Side-chain changes in a minibinder against a DUF3060 domain-containing protein

A lone tyrosine stands among glycine-rich strands and loops at the binding site of the DUF3060 domain-containing protein from Pseudoleptotrichia goodfellowii. An N-terminal helix bearing aliphatic and basic side chains forms the rest of the site. All structures and binding outcomes described here are computed, with no measurement behind them.

Target sequence: MFPTVISILMHKIRKQKTAVKKAKSTKGKKIVINGASITKTVTLNGESLEITGASNHITVKGNVSSLTVNGADNTVTLDSVSSINVYGTSNKIYYKTAPSKSGKPSISVTGADSTVSKR

Starting binder, 77 residues in four helices: SSFDELLEVLKEARDDGDNFAFIMNVLSLLYEVVKESPGGSERILSRIKDLQKYAAKNRDSITLEEVVEKIKDILQN

Computed backbone of the complex, before any changes:
């Protein structure tokens, strides 16, 4: 089990690095909030947002292209978002709508106990 | 060893970005790999989650070396 688990993990890390490098070369502006126990409201107009850390409570007004959350026990409340990617544990993400026809963003949740809910 | 190889892969993959964000990403991928493996158990998955919480509490000091050692402990014990 363990050699196979570690081999698969290494493969995924290398694959993810390649994908990030390609995406970085074509990406627009990104706003970063990095910390612990931050309570903040921000307004975005089409930017990407990255939230990294622990126990942050972030309210985002306006339109977000891509949200990435990476950490533990973060809560993020959004208006409109096209894409949500969550890593870590016990993060809670709430969104009102998305610009897509369905009103639902693209959602990827990796790790334990994180949730993305429409509000 | 496979853990020595893992450490080298992590060092190579980590860019100039946030160390904690990279570590959290790695542990999240590990969680998914273990969850889908035949030997994955709730005990092991719970310990990976505990390591993510530990990393969050120690975000300014945690190192790749410590993370790999803790992964090794989780998978071998």
């Amino acid at each position: 089990m363990f050699p196979t688990v570690i081999s698969i993990l290494m493969h995924k890390i290398r694959k993810q690095k390649t994908a990030v490098k390609k995406a970085k070369s074509t990406k627009g502006k990104k706003i970063v909030i990095n910390g612990a126990s931050i309570t903040k409201t921000v307004t975005l107009n089409g930017e990407s947002l990255e939230i990294t850390g622990a126990s942050n409570h972030i309210t985002v007004k306006g339109n977000v292209s891509s949200l990435t959350v990476n950490g533990a026990d973060n809560t993020v409340t959004l208006d409109s978002v096209s894409s949500i990617n969550v890593y870590g544990t016990s993060n809670k993400i709430y969104y009102k709508t998305a610009p897509s026809k369905s009103g639902k963003p693209s959602i990827s949740v990796t790790g334990a106990d994180s949730t993305v809910s429409k509000r | 060893s496979s853990f020595d190889e893992l450490l080298e892969v992590l060092k190579e993959a980590r860019d100039d970005g946030d160390n904690f964000a990279f570590i959290m990403n790695v542990l999240s991928l590990l969680y998914e790999v273990v969850k889908e493996s035949p030997g994955g158990s709730e005990r092991i998955l719970s310990r990976i989650k505990d390591l993510q919480k530990y990393a969050a509490k120690n975000r300014d000091s945690i190192t790749l070396e410590e993370v790999v050692e803790k992964i090794k402990d989780i998978l071998q014990n």

Binder helix 1 lies against the target helix, helix 3 meets the target loops, and helix 2 spans both regions. Each variant is compared with the parent sequence, meaning the best design up to that point.

The first variant changes binder Phe20 to Tyr in helix 2 and Gln52 to Arg in helix 3. Phe20 rests on target Gly53 and Gly71, and Gln52 on target Gly88 and Thr89. Predicted engagement of the target wanes sharply. The variant cannot be placed reliably, so its contacts are unknown. An added hydroxyl or charge may be hard to accommodate against these glycines, but the effects cannot be separated.

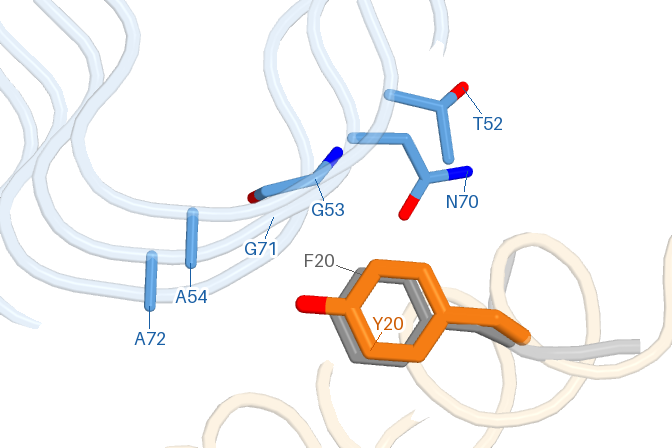
Phe20 to Tyr is overlaid on the parent pose near target Gly53 and Gly71, with the old side chain gray, the new one orange and target residues blue. Dashes in these pictures mark polar contacts in a single prediction; the text follows the consensus of the predictions, so the two can differ.

Binder Phe20 to Ile is next paired with Asn25 to Ser, also in helix 2, where Asn25 hydrogen-bonds to target Gln16 and touches target Tyr87. Introducing both decreases predicted affinity. Ile20 meets target Thr52 instead of the glycines, and Ser25 keeps only the tyrosine contact. Hydrogen bonds to target Asn70 and Ser90 also disappear. A flat ring may cover glycines better than a branched chain, though either change could be responsible.

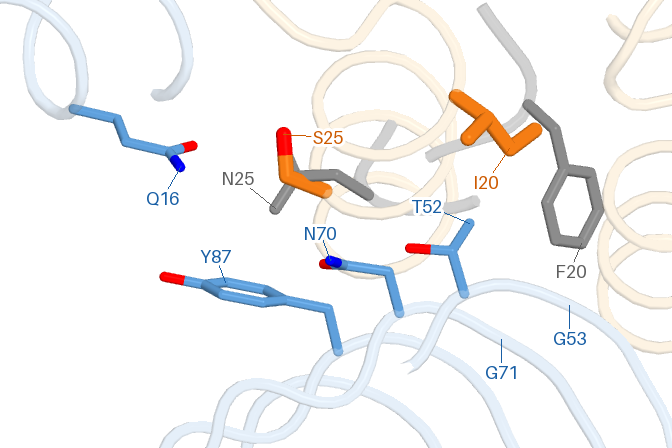
Phe20 to Ile and Asn25 to Ser are shown with target Gln16, Thr52, Gly53, Gly71 and Tyr87.

Binder Glu32 to Phe replaces a helix 2 residue that touches target Thr110 and hydrogen-bonds to the backbone of target Gly111. The modelled result is a large loss in affinity. Phe32 lies against target Lys12 and Gly111, while binder Phe20, Ala21 and Met24 each lose contact with part of the site. The ring cannot replace the hydrogen bond, and its bulk may shift the helix.

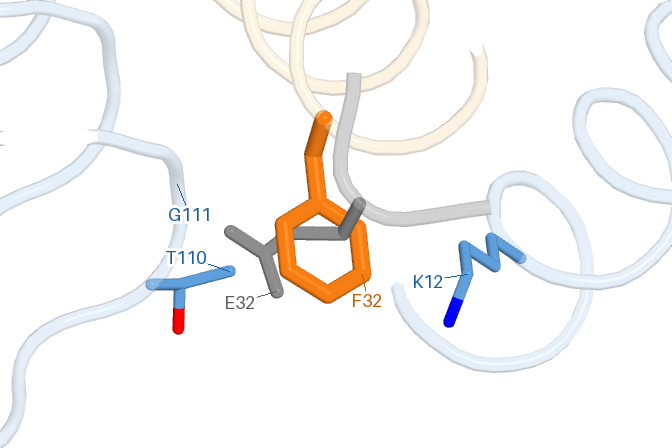
Glu32 to Phe is shown with target Lys12, Thr110 and Gly111.

Binder Ala56, in helix 3, only grazes target Ala54 and Ala72. Were it changed to Leu, the expected result would be much weaker binding. Leu56 reaches target Ala54, but binder Phe20 leaves target Gly53, binder Met24 leaves target Gly71, and the hydrogen bond to target Asn70 is lost. The larger side chain probably props the surfaces apart.

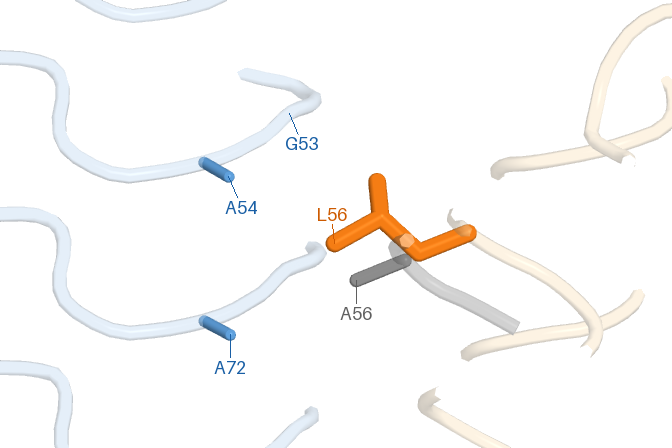
Ala56 to Leu is shown with target Gly53, Ala54 and Ala72.

Binder Ile71 to Arg alters a helix 4 residue in marginal contact with target Ile6. Against the parent sequence, predicted binding is far worse. Arg71 remains marginal, binder Leu75 loses target Ile6, and the backbone hydrogen bond to target Lys17 moves from binder Glu12 to Ala13. Direct contacts explain little here, although the charge may disturb the binder's own packing.

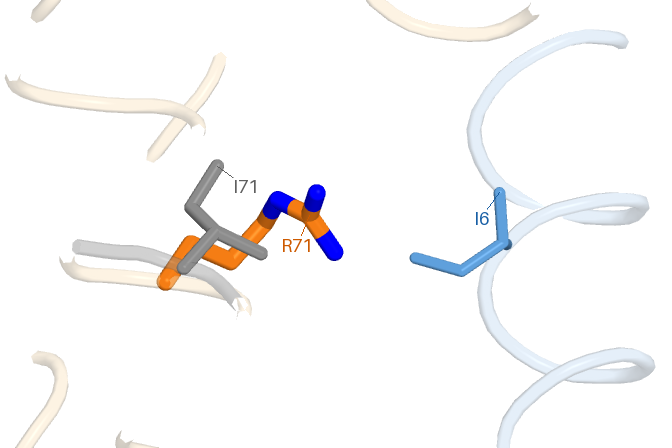
Ile71 to Arg is shown with target Ile6.

Consider binder Leu75 to Ser, at a helix 4 position touching target Phe2 and Ile6. It tends to leave predicted binding alone and is not kept. Ser75 retains only the phenylalanine contact, and binder Glu32 loses its hydrogen bond to target Gly111. The leucine appears to contribute little, and that hydrogen bond seems dispensable.

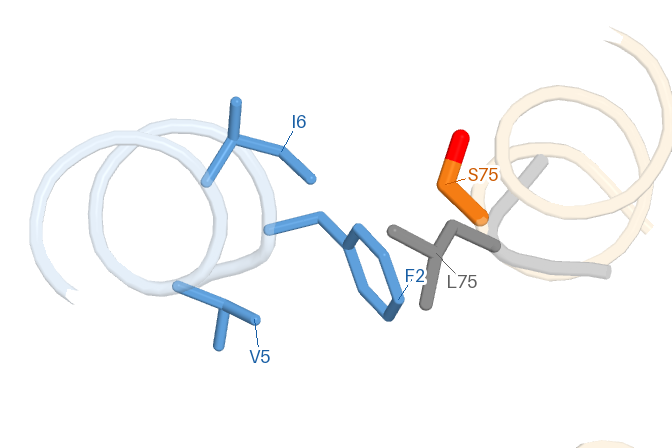
Leu75 to Ser is shown with target Phe2, Val5 and Ile6.

Binder Asp16 to Glu lengthens a loop residue that has no lasting contact with the target. Predicted engagement intensifies, and this variant becomes the parent sequence. Glu16 also stays clear of the target. Binder Ala21 trades its backbone hydrogen bond to target Asn70 for packing, and binder Met24 leaves that asparagine. These contacts do not explain the gain.

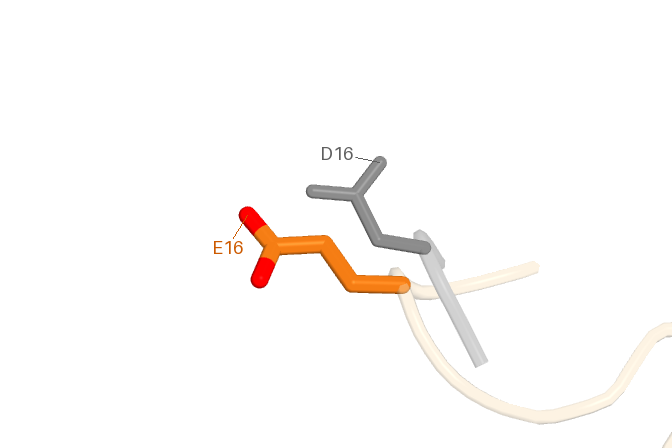
Asp16 to Glu is shown with no target residue near enough to draw.

Binder Ala21 to Val enlarges the helix 2 residue that now rests on target Asn70. The change decreases computed affinity. Val21 touches both target Thr52 and Asn70, so added contact brings no benefit. Valine's branched side chain may fit poorly here, and it is generally less favorable in a helix than alanine.

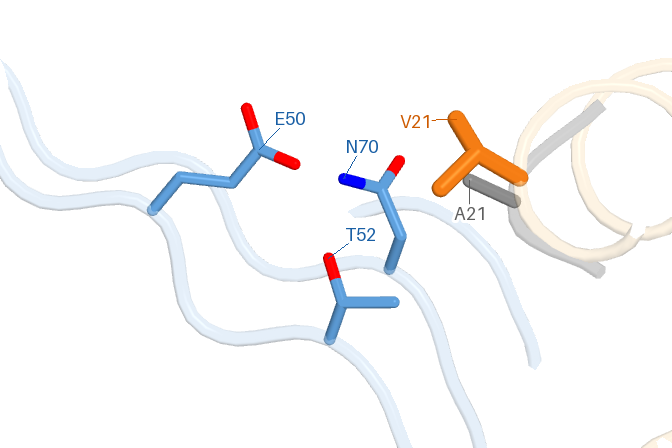
Ala21 to Val is shown with target Glu50, Thr52 and Asn70.

Binder Asn25 to Arg replaces the amide that bonds to target Gln16 and lies against target Tyr87. The prediction is a gain in affinity, and the change is carried forward. Arg25 keeps the tyrosine contact without the hydrogen bond. Its long, cationic side chain may suit the aromatic ring better than a short polar one does.

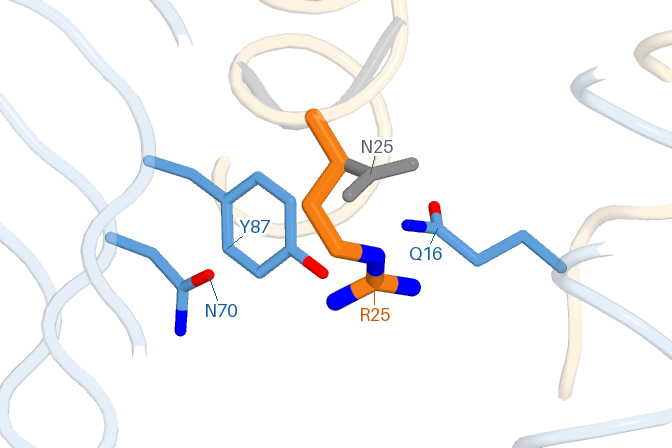
Asn25 to Arg is shown with target Gln16, Asn70 and Tyr87.

Binder Leu29, in helix 2, sits loosely among target Leu9, Lys12, Ile13, Gln16 and Thr110. Were it changed to Met, no real change in binding would be expected, and the parent sequence stands. Met29 settles against target Lys12, Ile13 and Gln16, but the cost of ordering a flexible chain may offset the closer fit.

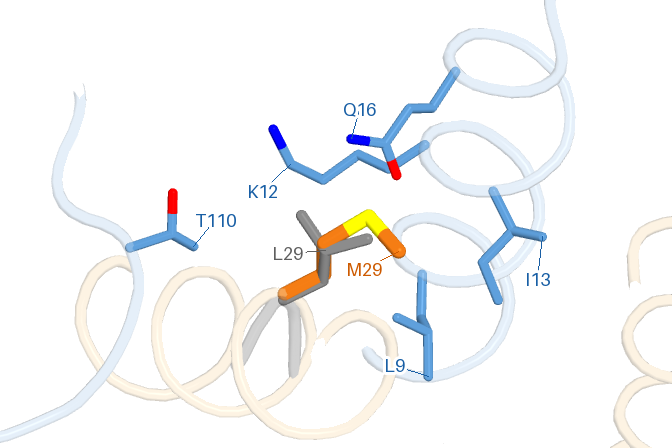
Leu29 to Met is shown with target Lys12, Ile13 and Gln16.

Binder Arg59 to Met alters a loop residue that hydrogen-bonds to target Asn34 and touches target Gly35. Predicted binding is about equivalent to that of the parent sequence, which is retained. Met59 lies over target Gly35 and Gly53, so nonpolar contact may compensate for the lost bond.

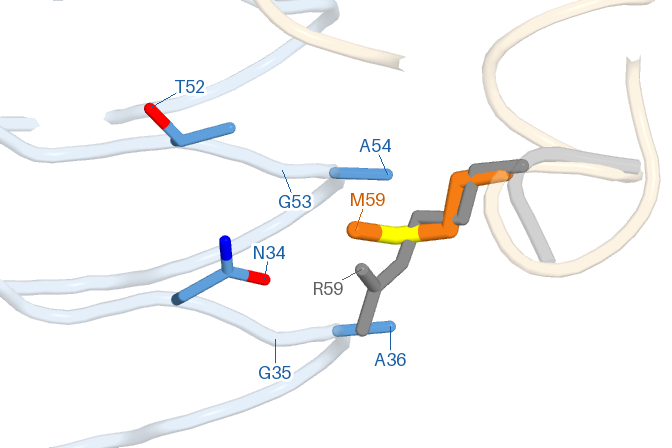
Arg59 to Met is shown with target Asn34, Gly35 and Gly53.

Consider binder Leu10 to Tyr in helix 1 together with Ser28 to Asn in helix 2. Leu10 touches target Ile13, while Ser28 fits against target Tyr87 and Thr110 and bonds to the backbone of target Gly88. The pair greatly worsens predicted binding. Tyr10 makes no stable contact, Asn28 bonds to target Asn70 instead, and binder Phe20, Ala21 and Met24 all lose some packing. The serine's niche may be too tight for asparagine, although neither change is isolated.

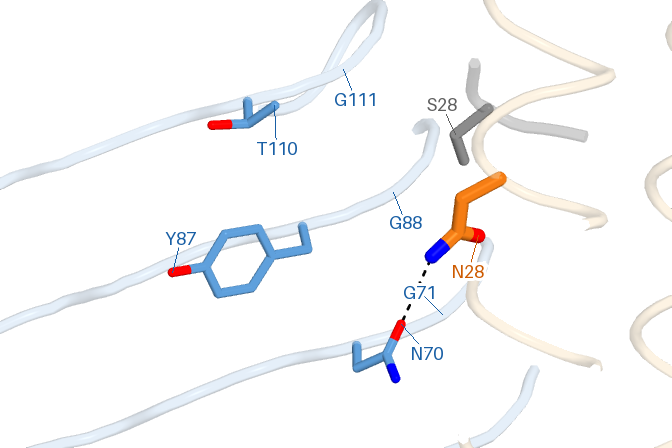
Ser28 to Asn is shown with target Asn70, Tyr87, Gly88 and Thr110.

Binder Met24 to Leu changes a helix 2 residue lying across target Gly71 and Gly88. Introducing it lowers predicted affinity. Leu24 touches target Asn70 and Gly71, while binder Phe20 loses target Gly71 and binder Arg59 loses target Gly35. Unbranched methionine probably follows this shallow surface with less disturbance to its neighbors.

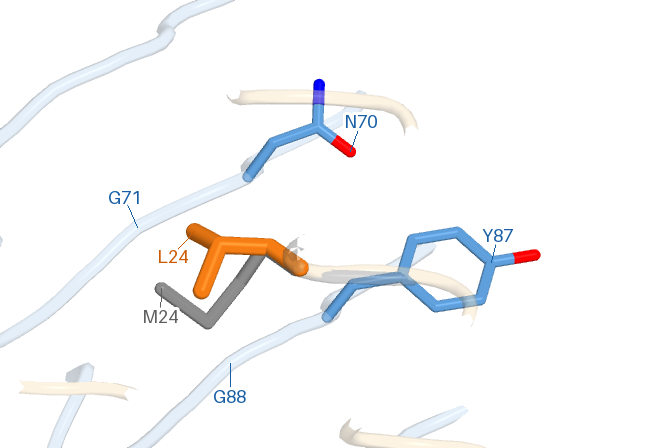
Met24 to Leu is shown with target Asn70, Gly71, Tyr87 and Gly88.

Binder Glu32 to Asp is combined with Gln52 to Leu. In the current parent sequence, Glu32 touches only target Thr110, and Gln52 covers target Gly88 and Thr89. The modelled outcome is a gain in affinity, and both changes are carried forward. Asp32 restores the hydrogen bond to the backbone of target Gly111, Leu52 keeps the glutamine's partners, and binder Met24 shifts from target Gly88 to Asn70. A better-placed carboxylate, a more easily buried side chain at position 52, or both could account for the gain.

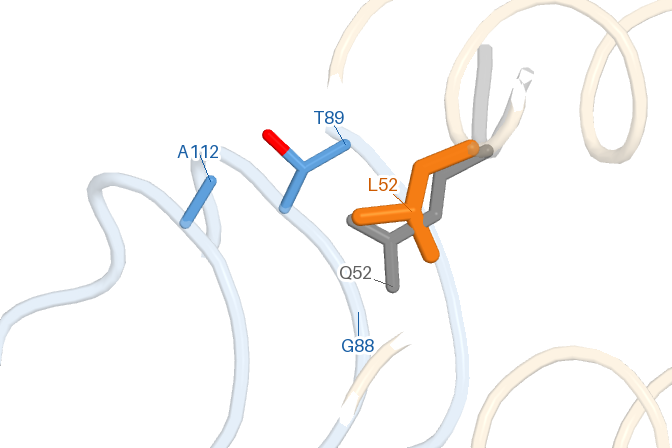
Gln52 to Leu is shown with target Gly88, Thr89 and Ala112.

Binder Leu29 to Met recurs in this new background, where the leucine contacts target Lys12 and Thr110. With methionine in place, expected binding is about the same, and the change is not kept. Met29 again meets target Lys12, Ile13 and Gln16, apparently exchanging one patch for another of similar value.

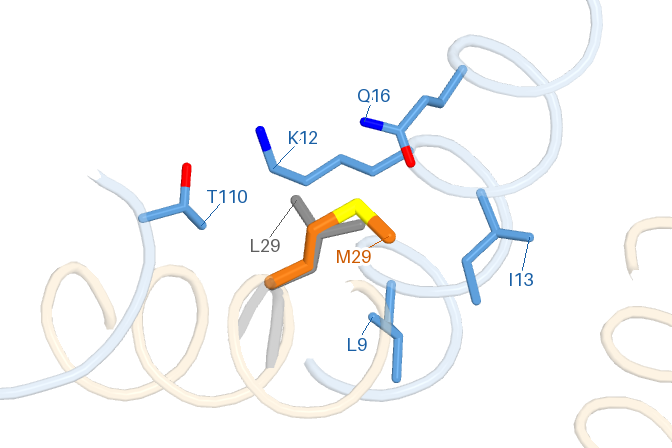
Leu29 to Met is shown with target Lys12, Ile13, Gln16 and Thr110.

Binder Ser2 to Gln extends a residue at the start of helix 1 that just brushes target Ile6. Computed binding is comparable to that of the parent sequence, which stays in place. Gln2 contacts target Pro3 and Ile6 and hydrogen-bonds to the proline's backbone and to target Ser7. Bonds at this edge may do little more than replace bonds to water.

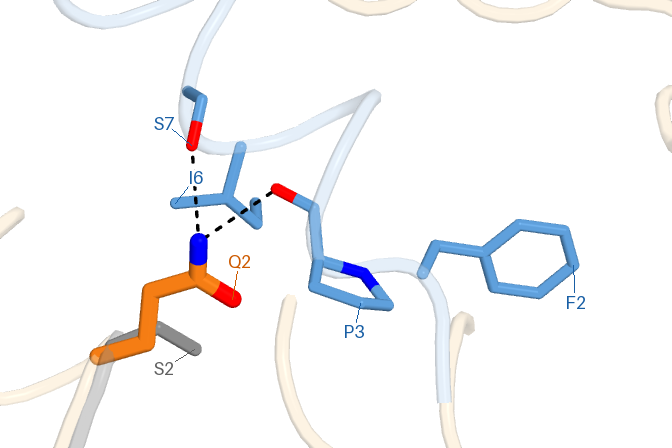
Ser2 to Gln is shown with target Pro3, Ile6 and Ser7.

Consider the same Ser2 to Gln change alongside binder Arg14 to Ala, at a loop position without persistent target contact. The pair tends to leave predicted binding alone and is not adopted. Gln2 repeats its contacts, Ala14 stays off the target, and binder Lys49 adds packing against target Asp113. Since Gln2 alone is also neutral, the arginine appears to matter little.

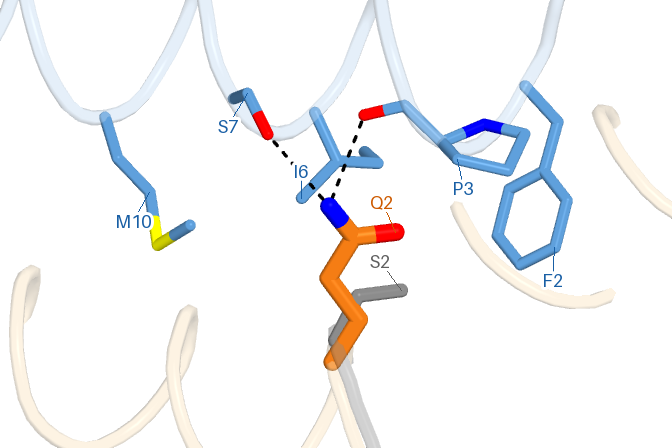
Ser2 to Gln is shown with target Pro3, Ile6, Ser7 and Met10.

Binder Val9 to Ala and Leu10 to Met both fall in helix 1. Val9 touches target Met10, Ile13 and Arg14, and Leu10 touches target Ile13. Predicted engagement persists essentially unchanged, and neither change is kept. Ala9 retains only target Met10, the new methionine skims target Ile13, and binder Ser2 gains contact with target Ile6. This stretch seems to tolerate looser nonpolar packing.

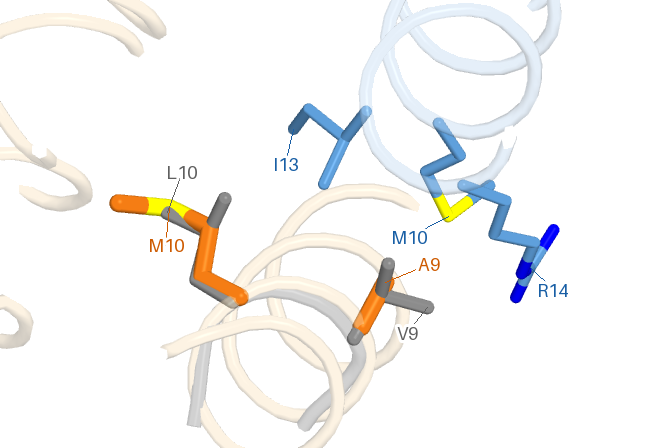
Val9 to Ala and Leu10 to Met are shown with target Met10, Ile13 and Arg14.

The best design overall carries Asp16 to Glu, Asn25 to Arg, Glu32 to Asp and Gln52 to Leu. It is predicted to bind far better than the starting binder, and its interface is modelled with confidence.

Final sequence: SSFDELLEVLKEARDEGDNFAFIMRVLSLLYDVVKESPGGSERILSRIKDLLKYAAKNRDSITLEEVVEKIKDILQN

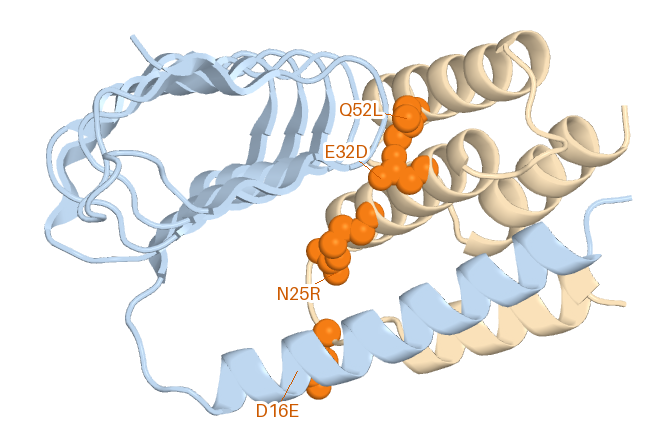
The final complex shows the target in pale blue, the binder in pale orange and the side chains that differ from the start as orange spheres.

The predictions favor a binder whose helix 2 fits closely against the target's glycine-rich surface. That means a flat Phe20 and a flexible Met24 over the glycines, a small Ala21 at target Asn70, and Arg25 against target Tyr87. Short hydrogen-bonding side chains, binder Ser28 and Asp32, reach the backbone of target Gly88 and Gly111, while nonpolar binder Leu52 covers target Gly88 and Thr89. Support for Phe20, Ser28, Asp32 and Leu52 comes only from paired changes, and binder Glu16 is favored for no evident structural reason.

Around this center, aliphatic binder residues such as Leu6, Leu30 and Val33 meet the target helix, and binder Lys49 and Lys53 form salt bridges with target Asp113 and Asp73, although no variant tests these positions. Binder positions 2, 9, 14, 29, 59 and 75 tolerate the changes tried, and added contacts alone are a poor guide to predicted affinity. The predictions disfavor extra bulk at binder positions 21 and 56, leucine at 24, phenylalanine at 32, and arginine in place of Ile71.